The target is the proteinase inhibitor from Dickeya chrysanthemi: SSLRLPSAAELSGQWVLSGAEQHCDIRLNTDVLDGTTWKLAGDTACLQKLLPEAPVGWRPTPDGLTLTQADGSAVAFFSRNRDRYEHKLVDGSVRTLKKKA

The starting antibody Fv, with its heavy chain (HC) and light chain (LC) each numbered sequentially, is: VH: QVQLQQSGPRLVRPSQTLSLTCAISGDSISKRLRIWSWIRQSPSRGLEWLGRTLLYKKWYNDYAVSVKSRITVNPDTSRNQFTLQLNSVTPEDTALYYCARDNGAAGTPYFEGFDYWGQGTLVTVSS VL: QSALTQPASVSGSPGQSITISCTGTSSDAGRLILVNWYQQHPDKAPKVLLYETSVRLSGVSSRFSGSKSGNTASLTISGLQAEDQADYHCSSYASNNKLVFGGGTKLTVL

Computed backbone of the complex, before any changes:
Amino acid sequence: SSLRLPSAAELSGQWVLSGAEQHCDIRLNTDVLDGTTWKLAGDTACLQKLLPEAPVGWRPTPDGLTLTQADGSAVAFFSRNRDRYEHKLVDGSVRTLKKKA
Amino acid sequence: QVQLQQSGPRLVRPSQTLSLTCAISGDSISKRLRIWSWIRQSPSRGLEWLGRTLLYKKWYNDYAVSVKSRITVNPDTSRNQFTLQLNSVTPEDTALYYCARDNGAAGTPYFEGFDYWGQGTLVTVSS
Amino acid sequence: QSALTQPASVSGSPGQSITISCTGTSSDAGRLILVNWYQQHPDKAPKVLLYETSVRLSGVSSRFSGSKSGNTASLTISGLQAEDQADYHCSSYASNNKLVFGGGTKLTVL
Repeated sequence: SSLRLPSAAELSGQWVLSGAEQHCDIRLNTDVLDGTTWKLAGDTACLQKLLPEAPVGWRPTPDGLTLTQADGSAVAFFSRNRDRYEHKLVDGSVRTLKKKA
Repeated sequence: QVQLQQSGPRLVRPSQTLSLTCAISGDSISKRLRIWSWIRQSPSRGLEWLGRTLLYKKWYNDYAVSVKSRITVNPDTSRNQFTLQLNSVTPEDTALYYCARDNGAAGTPYFEGFDYWGQGTLVTVSS
Repeated sequence: QSALTQPASVSGSPGQSITISCTGTSSDAGRLILVNWYQQHPDKAPKVLLYETSVRLSGVSSRFSGSKSGNTASLTISGLQAEDQADYHCSSYASNNKLVFGGGTKLTVL
């Protein structure tokens, strides 16, 4: 695709992770966590309800956005569709990331 | 540090079941952010992903369409290993078989890359 | 036949840059998402170099870089060295979250 890779600065800010009628506020920071990943802040207990592990980092990708563990390994990849980022878990449930206005 | 050690027979007769084992050291098959796959390689078809097993609330399996009717991948948490069973083999199943760990998170439908591989087992299917 | 097309071989001289392509199809089965690149030396298992199209695994030289444009992903190796002589494989997910590999590219360093 000719899609441009968004920078961390463009994606940084306040976001909402949603799924199963729950919402978790997160902040995608531009402070470096490790190598190609940046820090993510959010309520660990909330995040653990929606994802396999509570992420502490993130990075942009050409196809979307990856939330990561401290060592950079992926917790979840969210595929980009316009302003929405979606992740489907193996049980079929969907999680959505959307930047706050 | 993470090592995947394969074992199993190298010769299997047509119509029989191919069975291979992948023993894991330096990591745990029970971790929720671990995906364990089998891949094979032949000169005519190159690399082929066969299937995976992963733990997310419960064990899930996901198999390539080409082998879906014949394959089973089973975790063995007590021995920290996982197995491949491929039923009703033909000479077309002759290949170098690898187990591998996916660098992605458990629970994801996508693949992130295989960062650790077993040593490979060349399995010949012939009479 | 593989759903992802790679050239069968490429060659280059030490110090040069080379690019290996990996092309999907416009169909769902050949869509390029989360492209990985693997290096495989003779008689060894593949080793992942890049994942998520362009992210290098820890310890992989910055001489290896990846990109995607349209339905073609590219692995670029700059400052070509003799030890880069190997087979290179791309992978991507197909529809229904199945993984597919390209046919592989033999890189010869002249």

Every structure and every effect on binding described here is predicted by computation, not measured.

The first design, HC Leu33→Tyr + HC Gly107→Ala + HC Pro109→Asp, scores far below its parent, the starting antibody. In the parent, HC Leu33 rests against target Glu53 and Gln69, HC Gly107 shares a backbone hydrogen bond with target Val90, and HC Pro109 lies against target Lys88. The new complex cannot be modelled reliably, so the fate of these contacts is unknown.

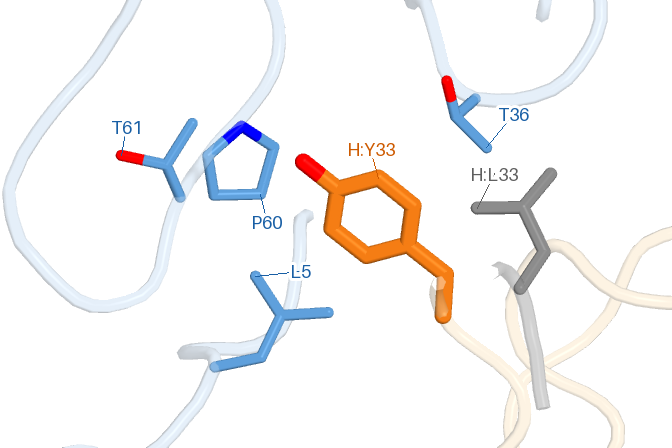
HC Leu33→Tyr with the parent overlaid on the new pose, showing the old side chain in gray, the new in orange, and target Leu5, Thr36, Pro60 and Thr61 in blue. Only one of the repeated predictions is pictured each time, with dashes for its possible hydrogen bonds; only those that persist from model to model count as bonds in the text.

HC Leu33→Tyr + HC Gly107→Ala also scores far below the parent, again without a dependable pose. The aspartate is therefore not needed for the loss. Both remaining substitutions enlarge a residue at the interface, so crowding is plausible at either.

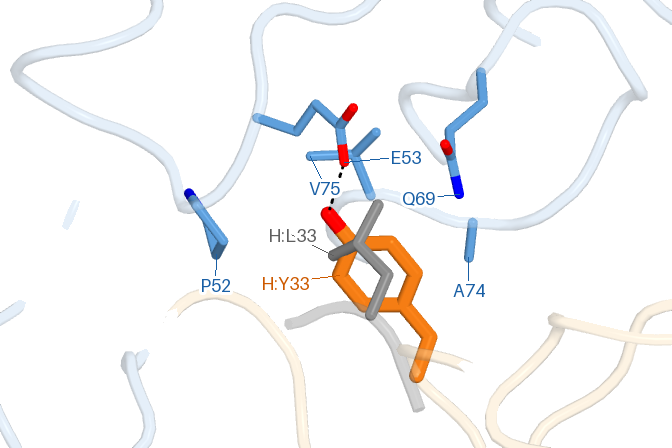
HC Leu33→Tyr beside target Pro52, Glu53, Gln69, Ala74 and Val75.

With HC Leu33→Tyr + LC Val55→Asp, the design falls far below the parent. LC Val55 originally just grazes target Thr36 and Arg59, and the new placement is uncertain. Suspicion falls on HC Tyr33, common to every design so far, though it has not appeared alone.

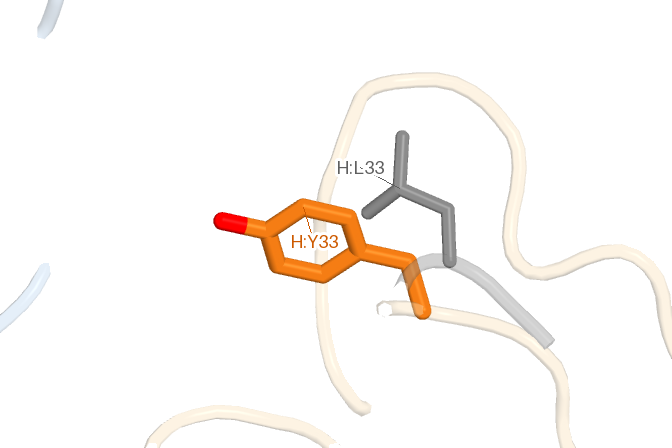
HC Leu33→Tyr with the parent overlaid on the new pose and no target residue near enough to draw.

HC Tyr60→Lys + HC Thr108→Gly + LC Glu52→Trp scores far below the parent. There, HC Tyr60 covers target Val90 and Asp91, HC Thr108 brushes target His87, and LC Glu52 forms a salt bridge with target Arg59 and a hydrogen bond with target Thr66. No trustworthy pose emerges, but tryptophan cannot supply the charge that complements the arginine, which is one likely cost.

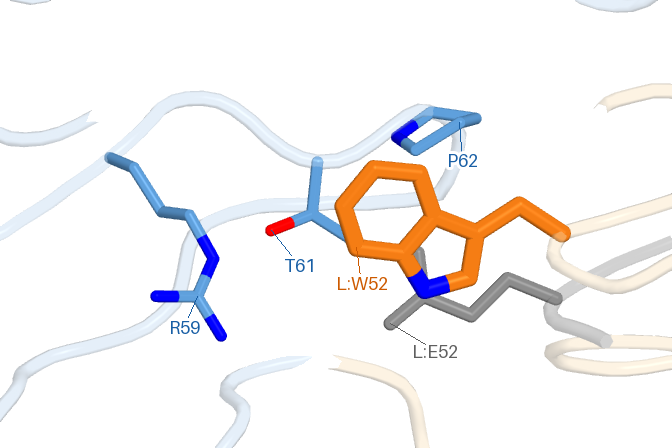
LC Glu52→Trp near target Arg59, Thr61 and Pro62, with the parent overlaid on the new pose.

HC Asn103→Gly + HC Thr108→Ser scores above the parent and takes its place. HC position 103 gives up a faint contact with target Ala74, while HC Ser108 skims target Val90 as well as His87. Such small changes do not explain the gain, although smaller side chains may let this loop, CDR-H3, settle more easily.

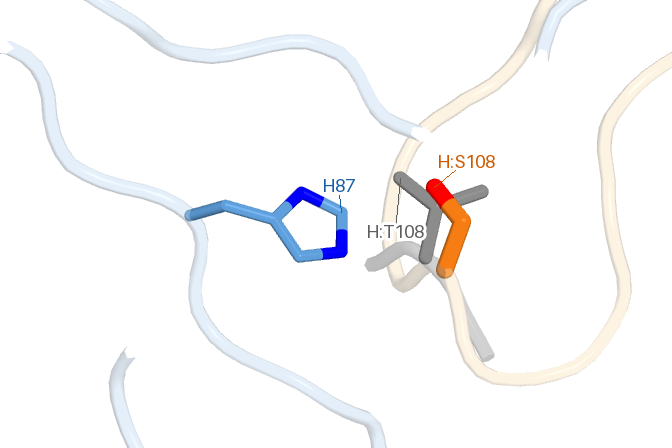
HC Thr108→Ser next to target His87.

Next, HC Arg32→Lys + HC Leu33→Tyr + HC Gly107→Ala lands far below the new parent. HC Arg32 makes a salt bridge with target Glu53 and a hydrogen bond to the backbone of target Pro52; lysine keeps neither, despite its matching charge. The antibody shifts, HC Tyr33 meets target Pro52 instead of Glu53 and Gln69, and HC Ala107 lacks the backbone bond to target Val90. These polar losses probably contribute.

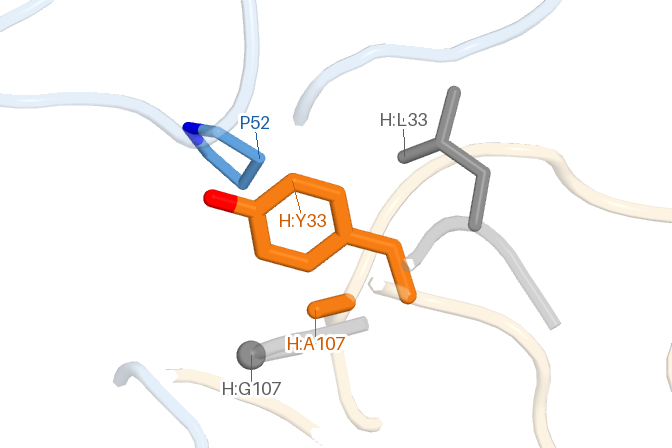
HC Leu33→Tyr and HC Gly107→Ala around target Pro52, with the parent overlaid on the new pose.

HC Pro109→Leu + HC Glu112→Ile + LC Leu32→His scores far below the parent. HC Leu109 reaches target Val90 in addition to Lys88, and HC Ile112 stays against target Ala74, while LC His32 loses a light touch on target Asp63. Elsewhere, hydrogen bonds from HC Arg32 to target Pro52 and from LC Leu34 to target Asp63 disappear, which may outweigh the added contacts.

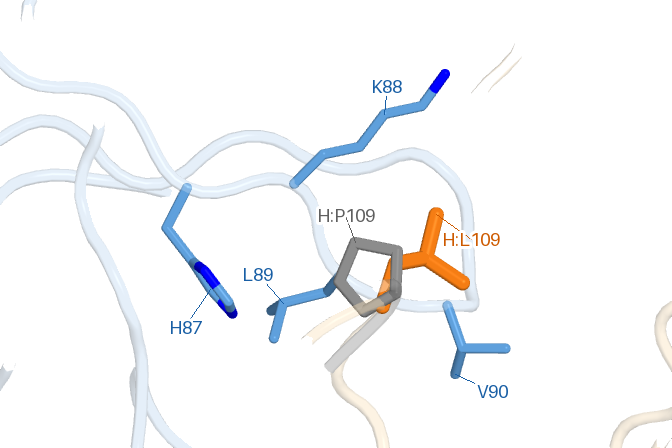
HC Pro109→Leu along target His87, Lys88, Leu89 and Val90.

The combination HC Tyr60→Asn + LC Ile33→Lys + LC Glu52→Asn comes out far below the parent. Its pose is too uncertain to interpret. Chemically, it removes the ring beside target Val90, puts a charge where LC Ile33 meets target Asp63 and Phe77, and again takes away the acidic partner of target Arg59.

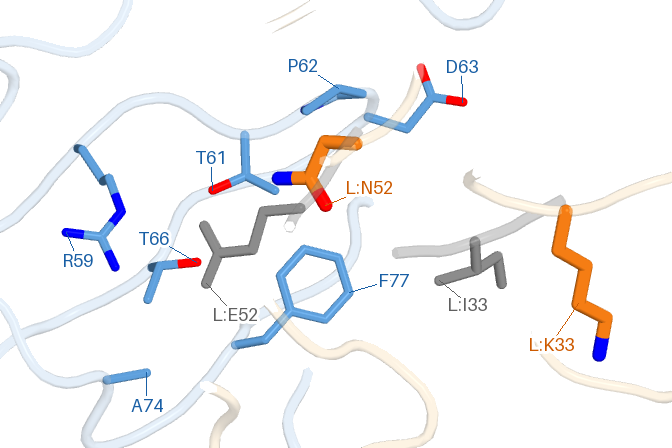
LC Glu52→Asn and LC Ile33→Lys among target residues including Arg59, Asp63, Thr66 and Phe77.

HC Pro109→Asp + LC Leu34→Tyr scores far below the parent and yields no reliable structure. In the parent, LC Leu34 leans on target Phe77 and hydrogen-bonds through its backbone to target Asp63. An aspartate near target Lys88 might look attractive, but both designs containing it fare badly, although neither isolates it.

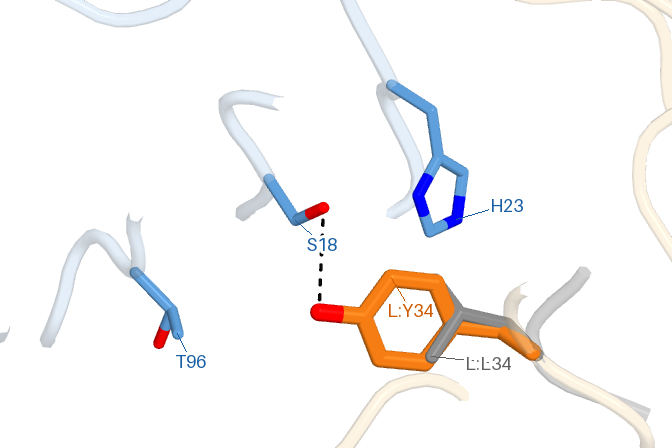
LC Leu34→Tyr near target Ser18, His23 and Thr96, with the parent overlaid on the new pose.

Pairing HC Leu33→Gly + LC Leu34→Tyr puts the design far below the parent. HC Gly33 has no side chain to lay against target Glu53 and Gln69. LC Tyr34 still meets target Phe77, but its backbone no longer bonds to target Asp63. Either loss could matter, and new hydrogen bonds from HC Ser108 to target Val75 and His87 evidently do not compensate.

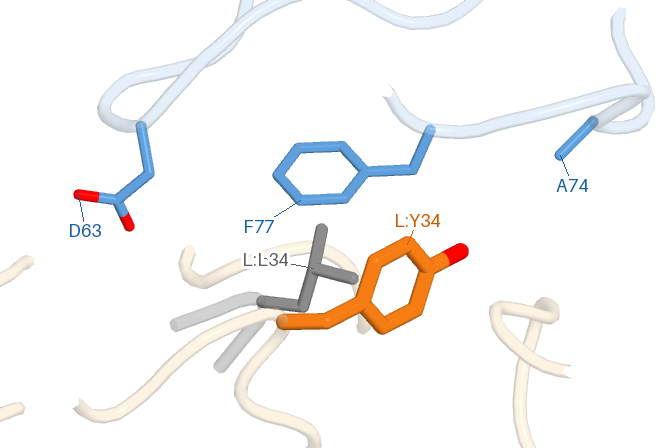
LC Leu34→Tyr with target Asp63, Ala74 and Phe77.

HC Tyr60→Ile + LC Leu34→Ile + LC Val55→Trp scores far below the parent. LC Trp55 makes fuller contact with target Thr36 and Arg59, but HC Ile60 loses target Asp91 and LC Ile34 loses the bond to target Asp63. The antibody also moves, breaking the backbone bond between HC Gly107 and target Val90. Local packing seems a poor trade for that alignment.

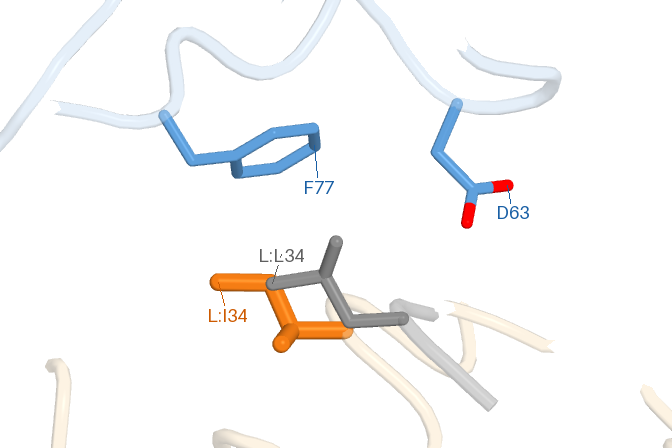
LC Leu34→Ile beside target Asp63 and Phe77.

For HC Tyr110→Phe + LC Leu34→Tyr + LC Ser54→Gln, the score is below the parent's. Lacking the hydroxyl, HC Phe110 keeps target Phe77 but loses target His87. LC Tyr34 preserves the leucine's contacts, and LC Gln54 reaches target Leu3 and Pro62. The pose changes, however, and HC Leu33 leaves target Glu53 and Gln69, so part of the cost may lie away from the substitutions.

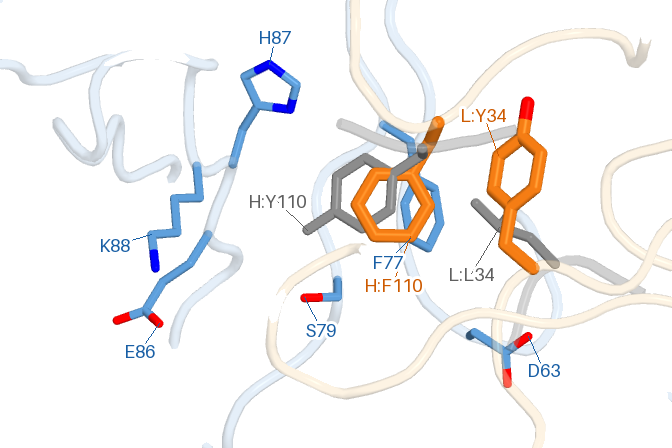
LC Leu34→Tyr and HC Tyr110→Phe among target residues including Asp63, Phe77 and His87.

HC Leu54→Tyr + LC Ser54→Met scores about level with the parent, which is retained. HC Tyr54 reaches target Val90, which the leucine does not steadily contact in this parent. LC Met54 lies against target Leu5 and Pro62, where serine only grazes Leu5. Losses elsewhere, including the bond from LC Leu34 to target Asp63, may cancel these gains.

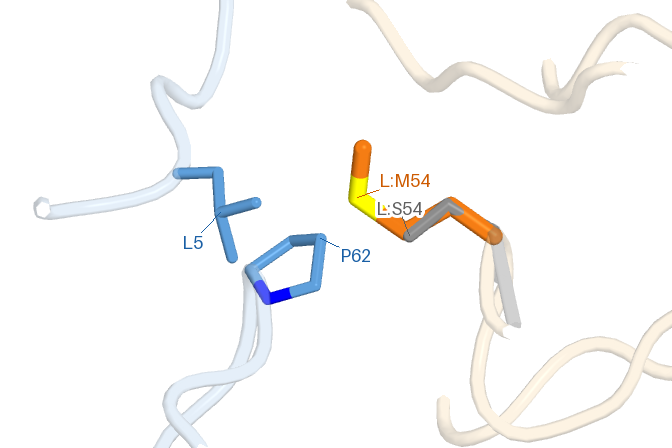
LC Ser54→Met with target Leu5 and Pro62.

HC Ala106→Gly + HC Pro109→Val + LC Ser54→Met scores above the parent, and all three substitutions are carried forward. HC Val109 forms a backbone-to-backbone hydrogen bond with target Lys88 and extends its packing to target Leu89 and Val90. Proline has no amide hydrogen to donate, whereas valine has one and favors the extended shape that suits pairing with a strand. That preference may distinguish it from the earlier leucine and aspartate. LC Met54 again covers nonpolar target Leu5 and Pro62, while HC position 106 still only brushes target Pro52. Valine offers an appealing explanation, but its share of the gain is not isolated.

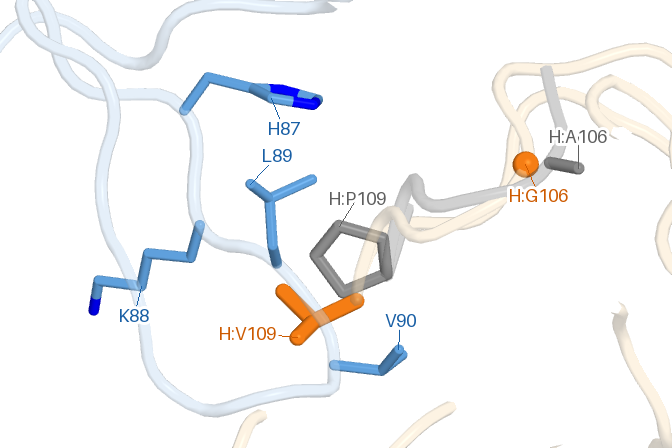
HC Pro109→Val and HC Ala106→Gly with target His87, Lys88, Leu89 and Val90.

LC Arg31→Asn + LC Leu34→Tyr drops far below this parent. LC position 31 loses only a glancing contact with target Ser79, and LC Tyr34 retains target Asp63 and Phe77, so the local contacts explain little. Farther away, HC Leu33, Tyr56 and Tyr60 lose their packing against target Gln69, Val90 and Asp91, respectively. Every design with LC Tyr34 has scored below its parent, suggesting that the larger ring is hard to accommodate.

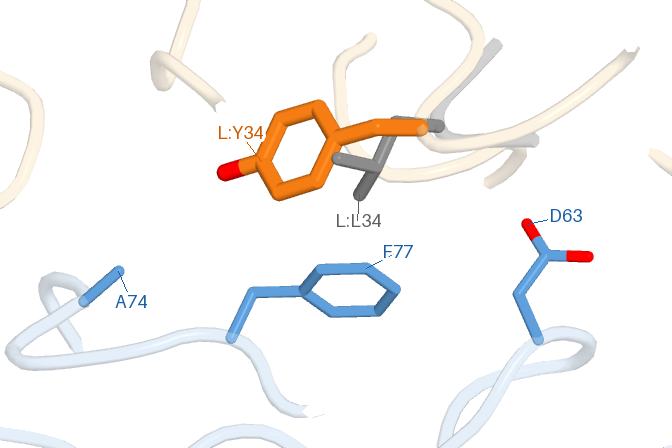
LC Leu34→Tyr near target Asp63, Ala74 and Phe77.

HC Leu55→Tyr + HC Ala105→Gly + LC Lys98→Ile scores far below the parent. Of the replaced residues, only HC Ala105 steadily touches the target, at Val75, and glycine gives that up. The antibody also shifts, and the backbone bonds from HC Gly107 to target Val90 and from HC Val109 to target Lys88 are lost, probably the more serious change.

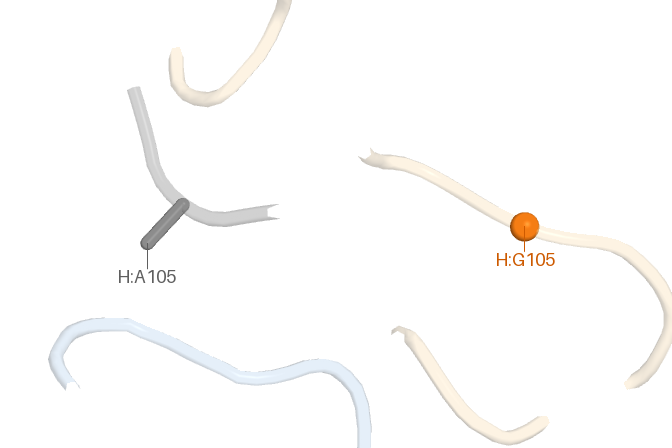
HC Ala105→Gly with the parent overlaid on the new pose and no target residue within drawing range.

The design HC Trp59→Ile + HC Gly107→Ala + LC Ile33→Lys ends up far below the parent. HC position 59 has no stable target contact before or after. HC Ala107 keeps its backbone bond to target Val90 this time, so alanine does not necessarily break it. However, HC Tyr56 comes off target Leu89 and Val90, and LC Lys33 retains target Asp63 but loses Phe77. Reduced hydrophobic packing is a plausible cause.

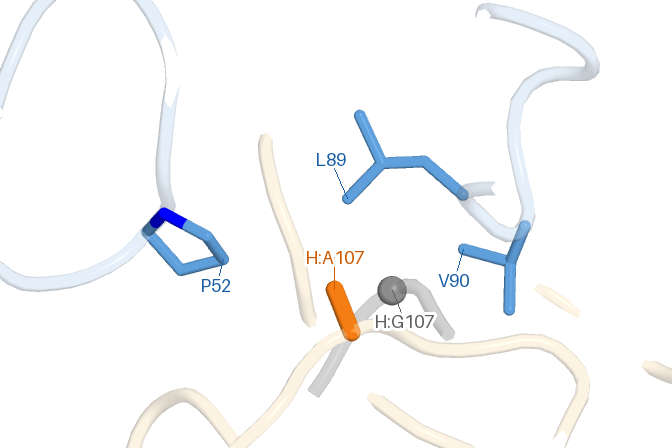
HC Gly107→Ala beside target Pro52, Leu89 and Val90.

HC Ala105→Gly + LC Lys98→Ile scores roughly the same as the parent and is not adopted. HC Gly105 only skims target Val75, but HC Leu33 now reaches that residue. HC Tyr56 gains a hydrogen bond to target Arg95, while HC Tyr110 loses target His87. The earlier design with this pair differs only by HC Leu55→Tyr, which ties that large drop to a residue with no steady target contact of its own.

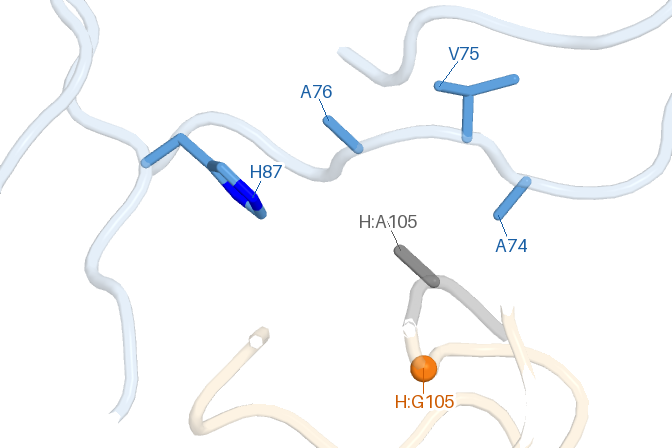
HC Ala105→Gly with target Ala74, Val75, Ala76 and His87.

HC Ile35→Val + HC Ala105→Gly + LC Lys98→Ile scores above the parent and replaces it. None of the new residues holds a lasting contact with the target, and HC position 105 again gives up its packing against target Val75. Because the other two substitutions are neutral together, HC Ile35→Val accounts for the gain in this background. The contacts do not show why; a slightly smaller side chain may help seat the neighboring loops.

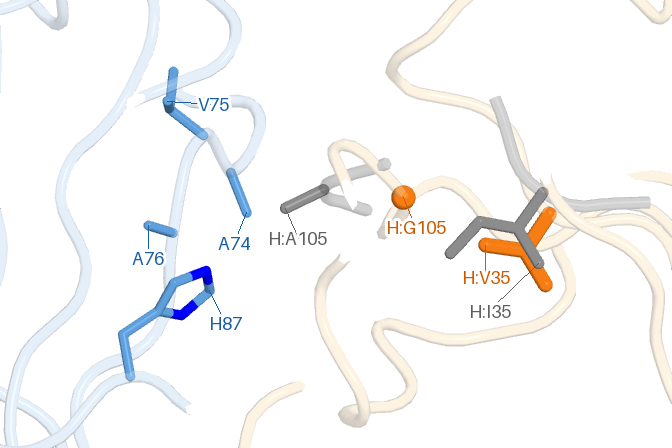
HC Ala105→Gly and HC Ile35→Val with target Ala74, Val75, Ala76 and His87.

This last design is the best overall, scoring far above the starting antibody with a confidently predicted interface. It carries HC Ile35→Val + HC Asn103→Gly + HC Ala105→Gly + HC Ala106→Gly + HC Thr108→Ser + HC Pro109→Val + LC Ser54→Met + LC Lys98→Ile.

Its sequence is: VH: QVQLQQSGPRLVRPSQTLSLTCAISGDSISKRLRVWSWIRQSPSRGLEWLGRTLLYKKWYNDYAVSVKSRITVNPDTSRNQFTLQLNSVTPEDTALYYCARDGGGGGSVYFEGFDYWGQGTLVTVSS VL: QSALTQPASVSGSPGQSITISCTGTSSDAGRLILVNWYQQHPDKAPKVLLYETMVRLSGVSSRFSGSKSGNTASLTISGLQAEDQADYHCSSYASNNILVFGGGTKLTVL

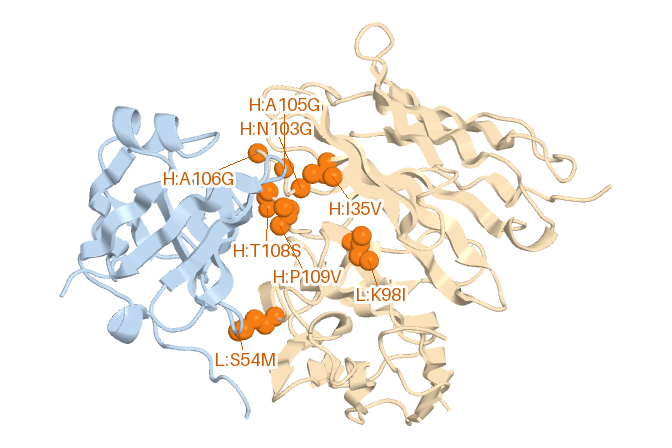
The whole final complex, with the target in pale blue, the antibody in pale orange and side chains that differ from the start as orange spheres.

Against this target, the predictions favor a CDR-H3 that pairs its backbone with the target stretch from Lys88 to Val90, using glycine at HC 107 and valine at HC 109, with small residues nearby and valine at HC 35. Aromatic and aliphatic side chains surround that pairing. HC Leu54, Tyr56 and Tyr60 gather around target Val90, HC Tyr110 spans target Phe77 and His87, and HC Leu33 lies against target Pro52, Glu53 and Gln69.

On the light chain, they favor aliphatic LC Ile33 and Leu34 against target Phe77, with LC Thr53 at target Pro62 and room for nonpolar LC Met54 at target Leu5 and Pro62. Charges are matched by acidic LC Glu52 at target Arg59 and basic LC Lys68 at target Asp63.

The predictions argue against tyrosine at HC 33, HC 55 or LC 34, alanine at HC 107, aspartate at HC 109, lysine at LC 33, and replacing HC Tyr60 or LC Glu52, although most of this evidence comes from combined substitutions. Above all, they disfavor bulk that gains a local contact while displacing the antibody or costing it backbone hydrogen bonds.